Our target is the 50S ribosomal protein L7 serine acetyltransferase, an enzyme that acetylates the amino terminus of a ribosomal protein.

Here is its sequence: MFFRTVGNDVQLGLLTEVQAGALFALTDACRNHLRPWLPWVDETRTVEDTKAFIRRSLQQFADNNGFQAGIWYRGELAGVIGFHYLDWTNRRTEIGYWLAEHLQGRGIMTMACREMVDIALRDYGLHRVEIRVAAENRKSRAIPERLGFVQEGVLRQAAWLYDRYVDVIVYSMLKRDWEMVSPQEVER

And here is our starting design, a 68-residue minibinder: MKLTPAERAALFERIMEIFRRVVPLHQRLWDVKRNSGGTPAGQREIRAIYRKLEEKKEEILAIFERLA

This is the structural model for those sequences.
Amino acid sequence: MFFRTVGNDVQLGLLTEVQAGALFALTDACRNHLRPWLPWVDETRTVEDTKAFIRRSLQQFADNNGFQAGIWYRGELAGVIGFHYLDWTNRRTEIGYWLAEHLQGRGIMTMACREMVDIALRDYGLHRVEIRVAAENRKSRAIPERLGFVQEGVLRQAAWLYDRYVDVIVYSMLKRDWEMVSPQEVER
Amino acid sequence: MKLTPAERAALFERIMEIFRRVVPLHQRLWDVKRNSGGTPAGQREIRAIYRKLEEKKEEILAIFERLA
């Protein structure tokens, strides 16, 4: 189930139908926390909507177009992190994520995101990773900032979130720069 | 037909094994395209890697049919 263990407490694994009930329950419990920043929250109405998301992410994986992973913290599902796509022509991707409200401020997403950047830039051999975040979402912006991403710009009113337009910040990490800010020793 | 919990766990472990094997294929594909993509030998290796990736995709899709 898990493809990564980070420290003693954080694990990443592919989401499957086994997790659909737990993921829906987590989403449902966190709606007020998630809704201001994520456009899909209102359309996740039942566990069947979560199963459909999981099935789409497994098809994405089969197509070599990235994947969506669950984040486990001390054995409990804590959130989701994934690649929106893999652009093999331009060798780039974009990471998206969310974390349960009660688990904020513990470094969980920073650890999960570091592993996903490693997968993209080291394992897949891509050149560039993007993270796009609503400008006012300070907690989500802190993740790429802690990891040494470069803020490349502001896309003015680039996203419609239910009843408002929001500015979107574009962060990037290049493979060359990642080797400098997050060095990894050769294991053998 | 409904799978037992043990059967579902085995299929998910198979998916994870396929995932572990796909990652280095993509890295090799990129390396060959960059270093040898314009040569006949490089093109043969690129095609061989794409065939392996297609085989893994078909295997994954078959597992999803069983999980459905």
């Amino acid at each position: 189930m898990f493809f990564r263990t980070v420290g003693n407490d954080v694990q990443l694994g592919l989401l499957t139908e086994v997790q659909a009930g737990a993921l829906f329950a987590l989403t449902d419990a966190c709606r007020n926390h998630l809704r201001p920043w994520l456009p899909w929250v209102d359309e996740t109405r039942t566990v069947e909507d979560t199963k459909a998301f999981i099935r789409r992410s497994l098809q994405q994986f089969a197509d070599n177009n990235g994947f969506q992973a669950g984040i486990w913290y001390r054995g409990e599902l804590a959130g989701v992190i994934g690649f929106h796509y893999l652009d093999w022509t331009n060798r780039r991707t974009e990471i998206g994520y969310w974390l349960a409200e009660h688990l904020q401020g513990r470094g969980i997403m920073t650890m999960a995101c570091r592993e996903m950047v490693d997968i993209a830039l080291r394992d897949y051999g891509l050149h560039r990773v993007e993270i796009r975040v609503a400008a006012e979402n300070r907690k989500s912006r802190a993740i790429p900032e802690r990891l040494g991403f470069v803020q490349e710009g502001v896309l003015r009113q680039a996203a419609w979130l239910y009843d408002r337009y929001v500015d979107v910040i574009v962060y990037s990490m290049l493979k060359r720069d990642w080797e400098m800010v997050s060095p990894q020793e050769v294991e053998r | 037909m409904k799978l037992t919990p043990a059967e579902r766990a085995a299929l998910f472990e198979r998916i994870m094994e396929i995932f572990r094997r796909v990652v280095p294929l993509h890295q090799r594909l990129w390396d060959v395209k960059r270093n040898s993509g314009g040569t006949p030998a490089g093109q043969r290796e690129i095609r061989a890697i794409y065939r392996k990736l297609e085989e893994k995709k078909e295997e994954i899709l078959a597992i999803f049919e069983r999980l459905a």

The site centers on a target helix carrying L58, F61, A62 and D63, followed by N64 in a loop. Toward one end lie the target's M1, F3, L14 and T16, and toward the other its W88, T89, R91 and Y124. The binder lays its first helix along this surface, while its second meets the target helix through K57, I60, L61 and F64.

Each round mutates the current lead, our best binder so far. The structures and outcomes are all computed, with each verdict coming from the score of a predicted interface rather than an experiment.

## Round 1: Position 15

We begin with I15->L, which is predicted to strengthen binding. The isoleucine, in the first helix, rests against target F61, whereas leucine only grazes target L14 and F61. Elsewhere, binder F12, V22 and F64 pick up target M1, N64 and F61, respectively, although contacts with target F67 and D123 disappear. The benefit may come from this wider resettling. We carry L15 forward.

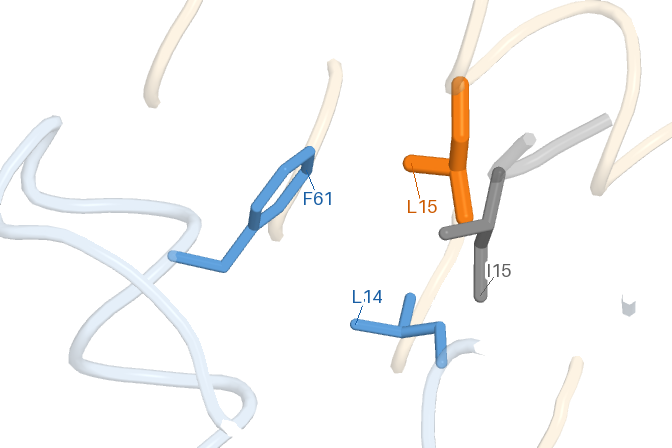
I15->L beside target L14 and F61, with the old side chain in gray, the new one in orange and the target's residues in blue. The close-ups each come from a single predicted structure, whose polar contacts are dashed; the text counts only contacts that most of the models share.

## Round 2: Position 12

Next comes F12->I, and it underperforms in silico. The phenylalanine lies against target M1 and T16. With isoleucine, the binder cannot be placed reliably, so we can't say what replaces those contacts.

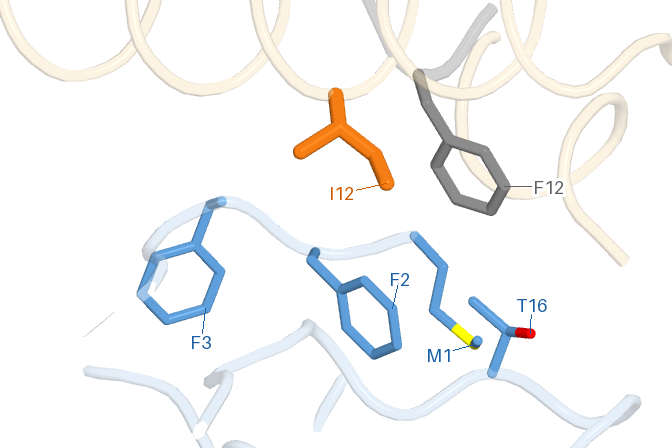
F12->I with target M1, F2, F3 and T16.

## Round 3: Positions 22 and 64

Together, V22->Y and F64->Y are expected to reduce affinity sharply. In the current lead, binder V22 touches target N64, and binder F64 sits against target L58 and F61. The variant has no dependable pose. Extra bulk at 22 or a hydroxyl on a greasy patch could each be responsible.

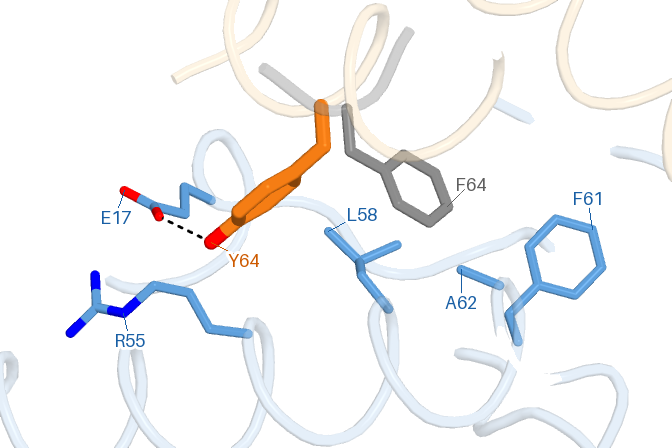
F64->Y among target E17, R55, L58, F61 and A62.

## Round 4: Positions 16 and 60

The pair M16->I and I60->V is inferior by the score. Binder position 16 goes from brushing target M1 to resting on it, and valine at 60 keeps isoleucine's partners, target F61 and A62. Being a carbon smaller, valine may fill that space less well, but the contacts alone don't explain the drop.

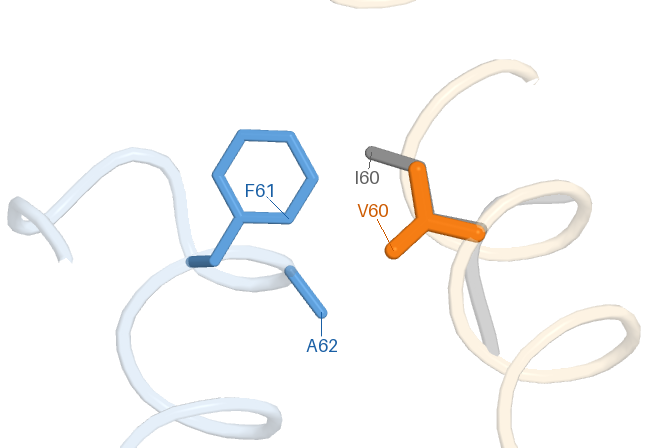
I60->V next to target F61 and A62.

## Round 5: Position 12

Now take F12->Y, which is predicted to weaken binding. Tyrosine keeps the ring's contact with target T16 but loses target M1. Perhaps the added hydroxyl shifts the ring away from that nonpolar side chain.

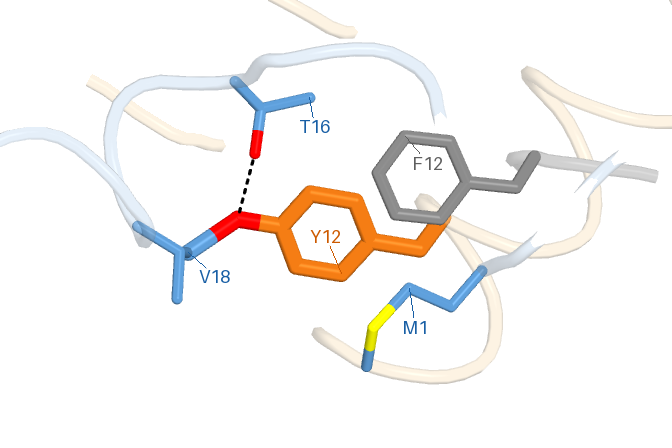
F12->Y with target M1, T16 and V18.

## Round 6: Positions 26 and 57

With H26->L and K57->Y, the design underperforms badly in silico. Binder H26 normally touches target N64 and W88, while binder K57 lies on target A62 and forms a salt bridge with target D63. The variant's placement is uncertain. Tyrosine cannot supply that positive charge and leucine has no polar group, so either change could matter.

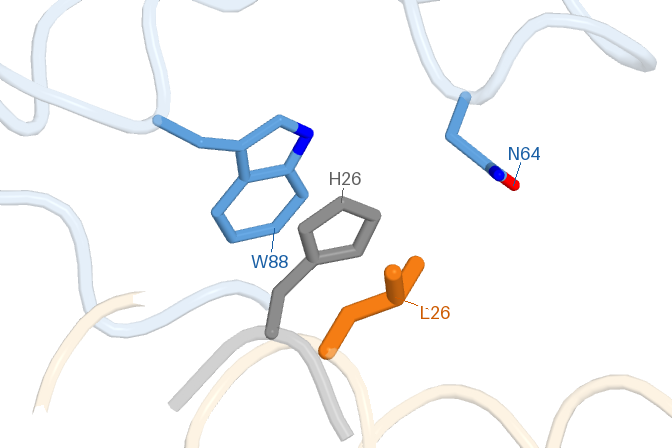
H26->L laid onto the earlier design's pose, near target N64 and W88.

## Round 7: Position 60

The single mutation I60->Y is expected to reduce affinity greatly. Isoleucine fits against target F61 and A62, and with tyrosine no trustworthy pose emerges. A reasonable inference is that a large, rigid ring doesn't fit so close to the target helix.

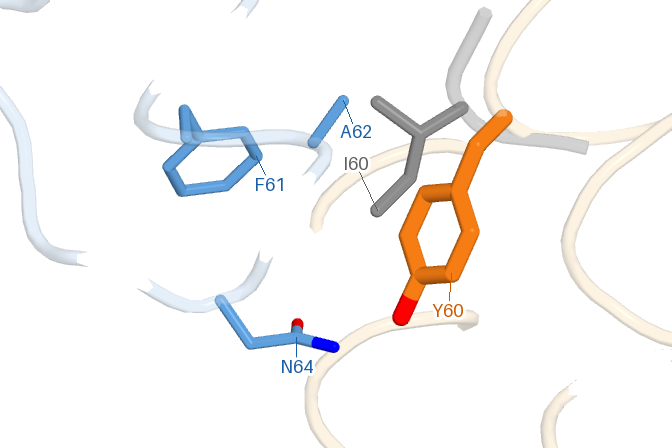
I60->Y overlaid on the earlier design's pose, with target F61, A62 and N64.

## Round 8: Positions 15 and 64

Combining L15->V with F64->D gives a design that is far inferior by the score. Binder L15 only skims target L14 and F61, while binder F64 covers target L58 and F61. We have no reliable structure for the variant. A charge on that hydrophobic patch is the natural suspect, though valine may contribute.

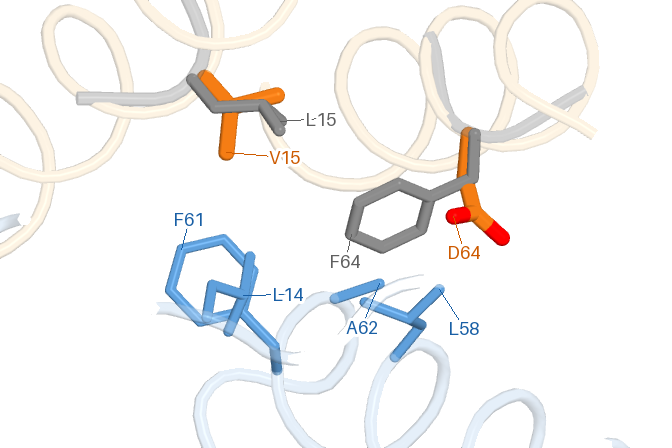
F64->D and L15->V laid onto the earlier design's pose, beside target L14, L58, F61 and A62.

## Round 9: Position 60

What about I60->L? It underperforms in silico. Leucine touches target F61 and A62 just as isoleucine does, and binder V23 even gains target D123. The contacts don't account for the loss, though the side chain's branching may matter.

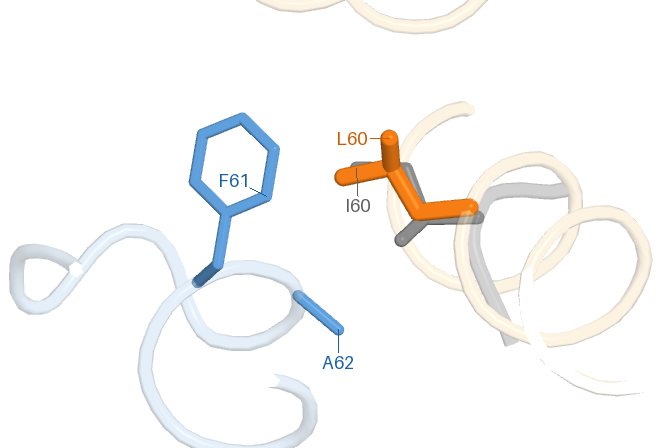
I60->L beside target F61 and A62.

## Round 10: Positions 8 and 60

Here R8->L and I60->K arrive together, and they are predicted to weaken binding. Binder position 8 trades faint contacts with target T16 and V18 for a faint one with target M1. Lysine at 60 still touches target A62, and hydrogen-bonds to target N64 and the backbone of target F61 and A62, but gives up the nonpolar contact with F61. Those bonds may not repay the cost of taking a charge out of water, although neither mutation is isolated.

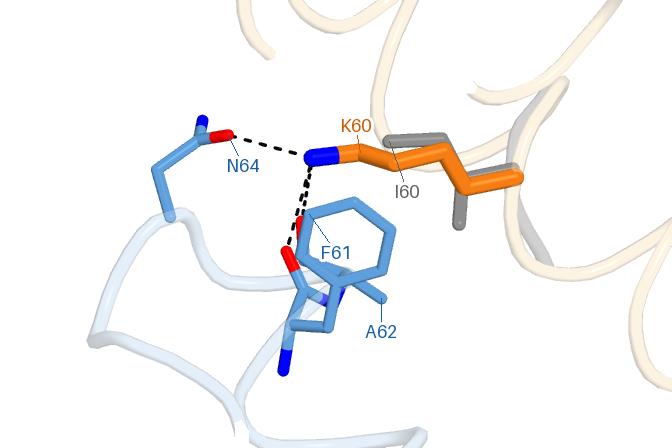
I60->K with target F61, A62 and N64.

## Round 11: Positions 61 and 64

For L61->R with F64->V, we see a large fall in expected affinity. Binder L61 ordinarily meets target A62, and binder F64 meets target L58 and F61. The variant cannot be positioned with confidence. Adding a charge and removing a ring plausibly disrupts the second helix's nonpolar face.

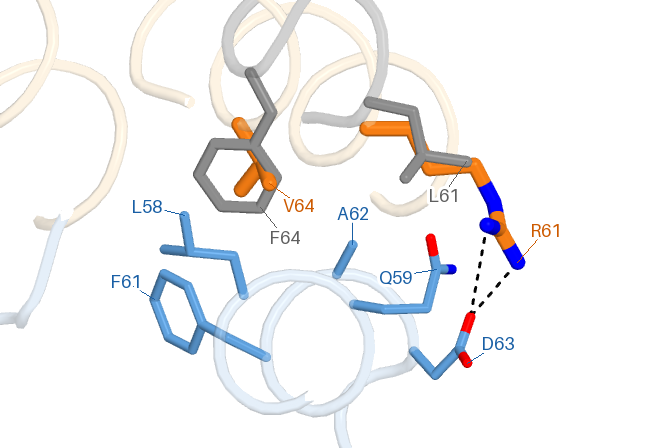
F64->V and L61->R with target L58, Q59, F61, A62 and D63.

## Round 12: Position 61

On its own, L61->Q underperforms by a wide margin in silico. Leucine covers the methyl group of target A62, while the glutamine variant finds no convincing pose. Since the two side chains are similar in size, this position probably needs to be hydrophobic.

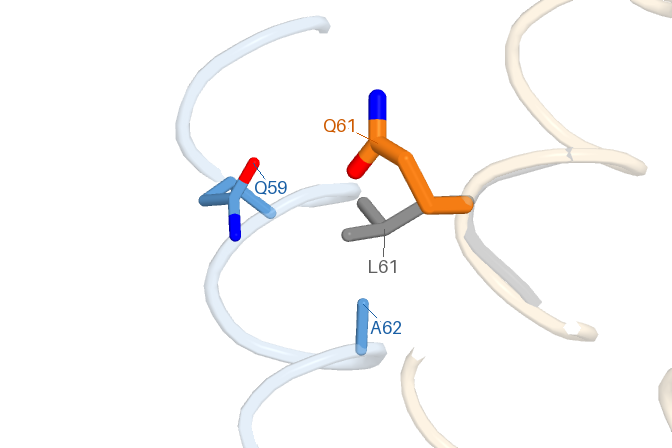
L61->Q overlaid on the earlier design's pose, near target Q59 and A62.

## Round 13: Positions 30 and 34

Back on the first helix, W30->R with R34->E is inferior by the score. The tryptophan leans on target R91 and hydrogen-bonds to the backbone of target T89. Arginine still touches R91, but loses that bond and brings two positive charges together, a likely penalty. Binder position 34 has no stable contact before or after. Elsewhere, contacts with target F67 and D123 return, while binder H26 loses target N64.

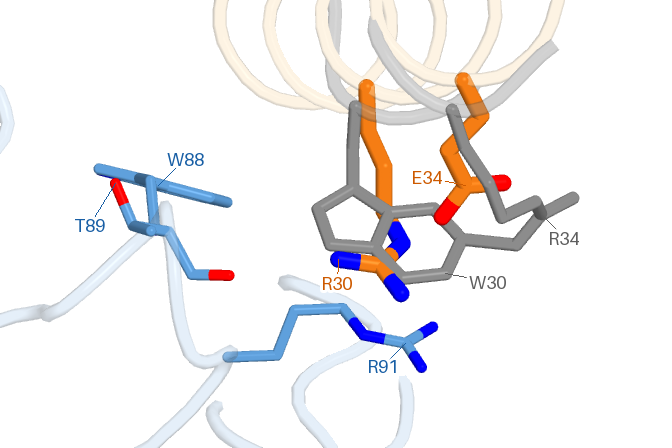
W30->R and R34->E with target W88, T89 and R91.

## Round 14: Position 30

The mutation W30->E is predicted to strengthen binding greatly. Glutamate gives up tryptophan's hydrogen bond and close packing, and only brushes target W88, T89 and R91. But its neighbor, binder D31, now forms a salt bridge with target R91. Removing the bulky ring may let that pair meet, and added negative charge should suit the arginine. This becomes the current lead.

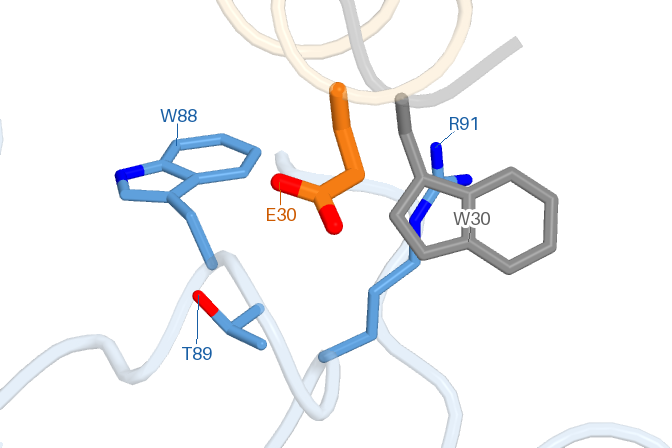
W30->E beside target W88, T89 and R91.

## Round 15: Positions 12 and 26

Adding F12->S and H26->R gives a design that outperforms the current lead in silico. Serine keeps phenylalanine's contact with target M1. Arginine stays on target W88 but drops histidine's hydrogen bond and packing with target N64, which binder V22 also loses. Meanwhile, binder L15 and L67 both gain target M1. A smaller residue at 12 may let that methionine settle in, but we can't divide the credit. Both mutations stay.

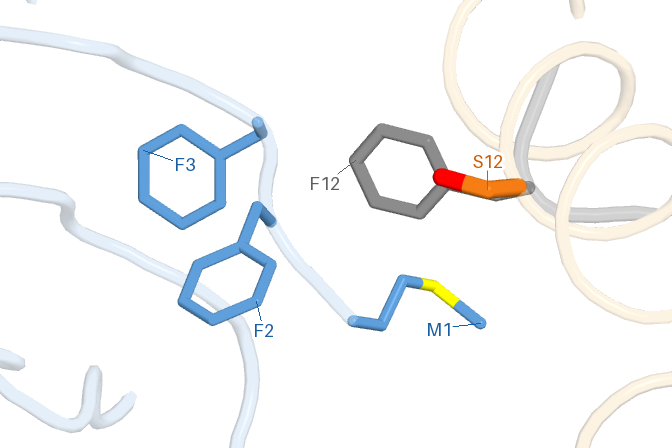
F12->S with target M1, F2 and F3.

## Round 16: Positions 15 and 30

Now L15->I comes with E30->Y, and the pair is expected to reduce affinity substantially. Binder position 15 leaves target M1 and just grazes target L14, and binder L67 loses M1 too. Position 30 shifts from target W88 to R91, while binder R34 loses its hydrogen bond to target T89 and moves away from R91's like charge. The pair largely reverses the chemistry of two earlier gains, so both mutations may contribute.

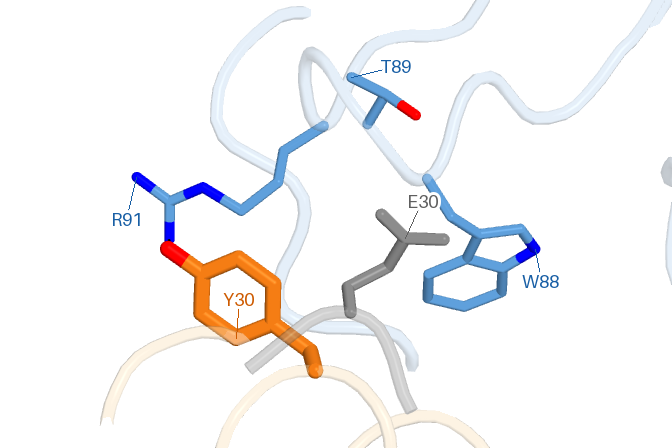
E30->Y near target W88, T89 and R91.

## Round 17: Positions 19 and 26

With F19->I and R26->F, the result is far inferior by the score. Binder position 19 keeps target F61 and Y124 but loses target D123. Phenylalanine at 26 keeps target W88 and, like binder V22, gains target N64. However, binder Q27 and R34 lose their hydrogen bonds to the backbone of target Y124 and T89, respectively, suggesting that the helix sits less well.

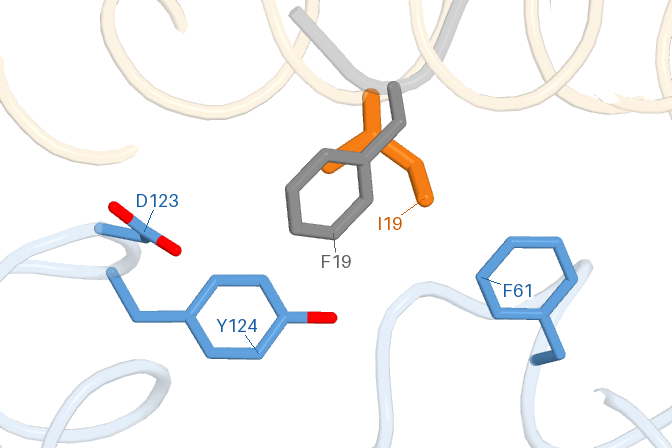
F19->I with target F61, D123 and Y124.

## Round 18: Positions 12 and 15

The mutations S12->T and L15->S are together expected to enhance affinity. Both positions let go of target M1: threonine settles on target L14, and serine lightly touches target L14 and F61. Binder A9 takes up target M1 as binder L67 releases it, binder R8 gains target V18, and binder M16 gains target F61. The benefit seems to lie in this redistribution, and we keep both mutations.

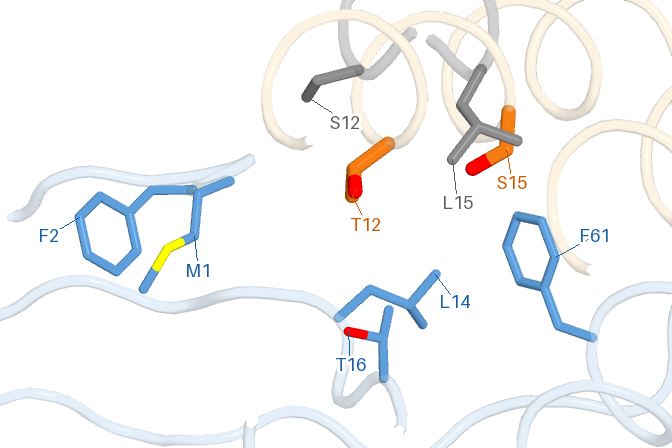
S12->T and L15->S among target M1, F2, L14, T16 and F61.

## What this target wants

The design from round 18 is the best overall and far outperforms the start in silico. Its net mutations are F12->T, I15->S, H26->R and W30->E.

Here is its sequence: MKLTPAERAALTERSMEIFRRVVPLRQRLEDVKRNSGGTPAGQREIRAIYRKLEEKKEEILAIFERLA

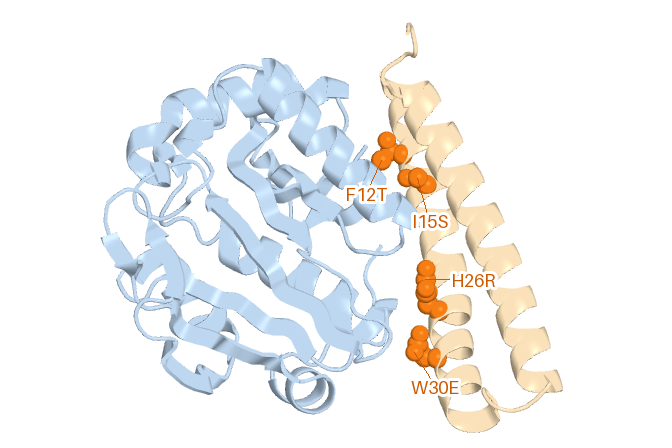
The whole final complex, with the target in pale blue, the binder in pale orange and side chains that differ from the start as orange spheres.

On the binder's second helix, the predictions favor the original hydrophobic face: I60, L61 and F64 against target L58, F61 and A62. Isoleucine beats every alternative tried at 60, even leucine. Designs with a large ring at 60, a polar residue at 61 or a replacement for F64 fare especially poorly, though F64 never changes alone. Beside this patch, binder K57 keeps its salt bridge with target D63.

In the middle of the first helix, the favored design has an aromatic F19 against target F61, N64, W88 and Y124, with binder Q27 hydrogen-bonding to the backbone of Y124. Binder R26 lies on target W88 and, in the final model, also hydrogen-bonds to target N64. Both designs with a nonpolar residue at 26 do much worse, although each carries a second mutation.

Near target M1 and L14, the predictions favor small polar residues at binder positions 12 and 15. These arrive through paired mutations, and their value may lie in letting neighbors such as binder A9 and M16 reach the target.

Finally, near target R91, the predictions favor an acidic patch, with binder E30 beside a salt-bridging D31, over a bulky aromatic or a positive charge at 30. That gives the largest predicted gain, and the new salt bridge belongs to the residue next door, so judge a mutation by what its neighbors do as well.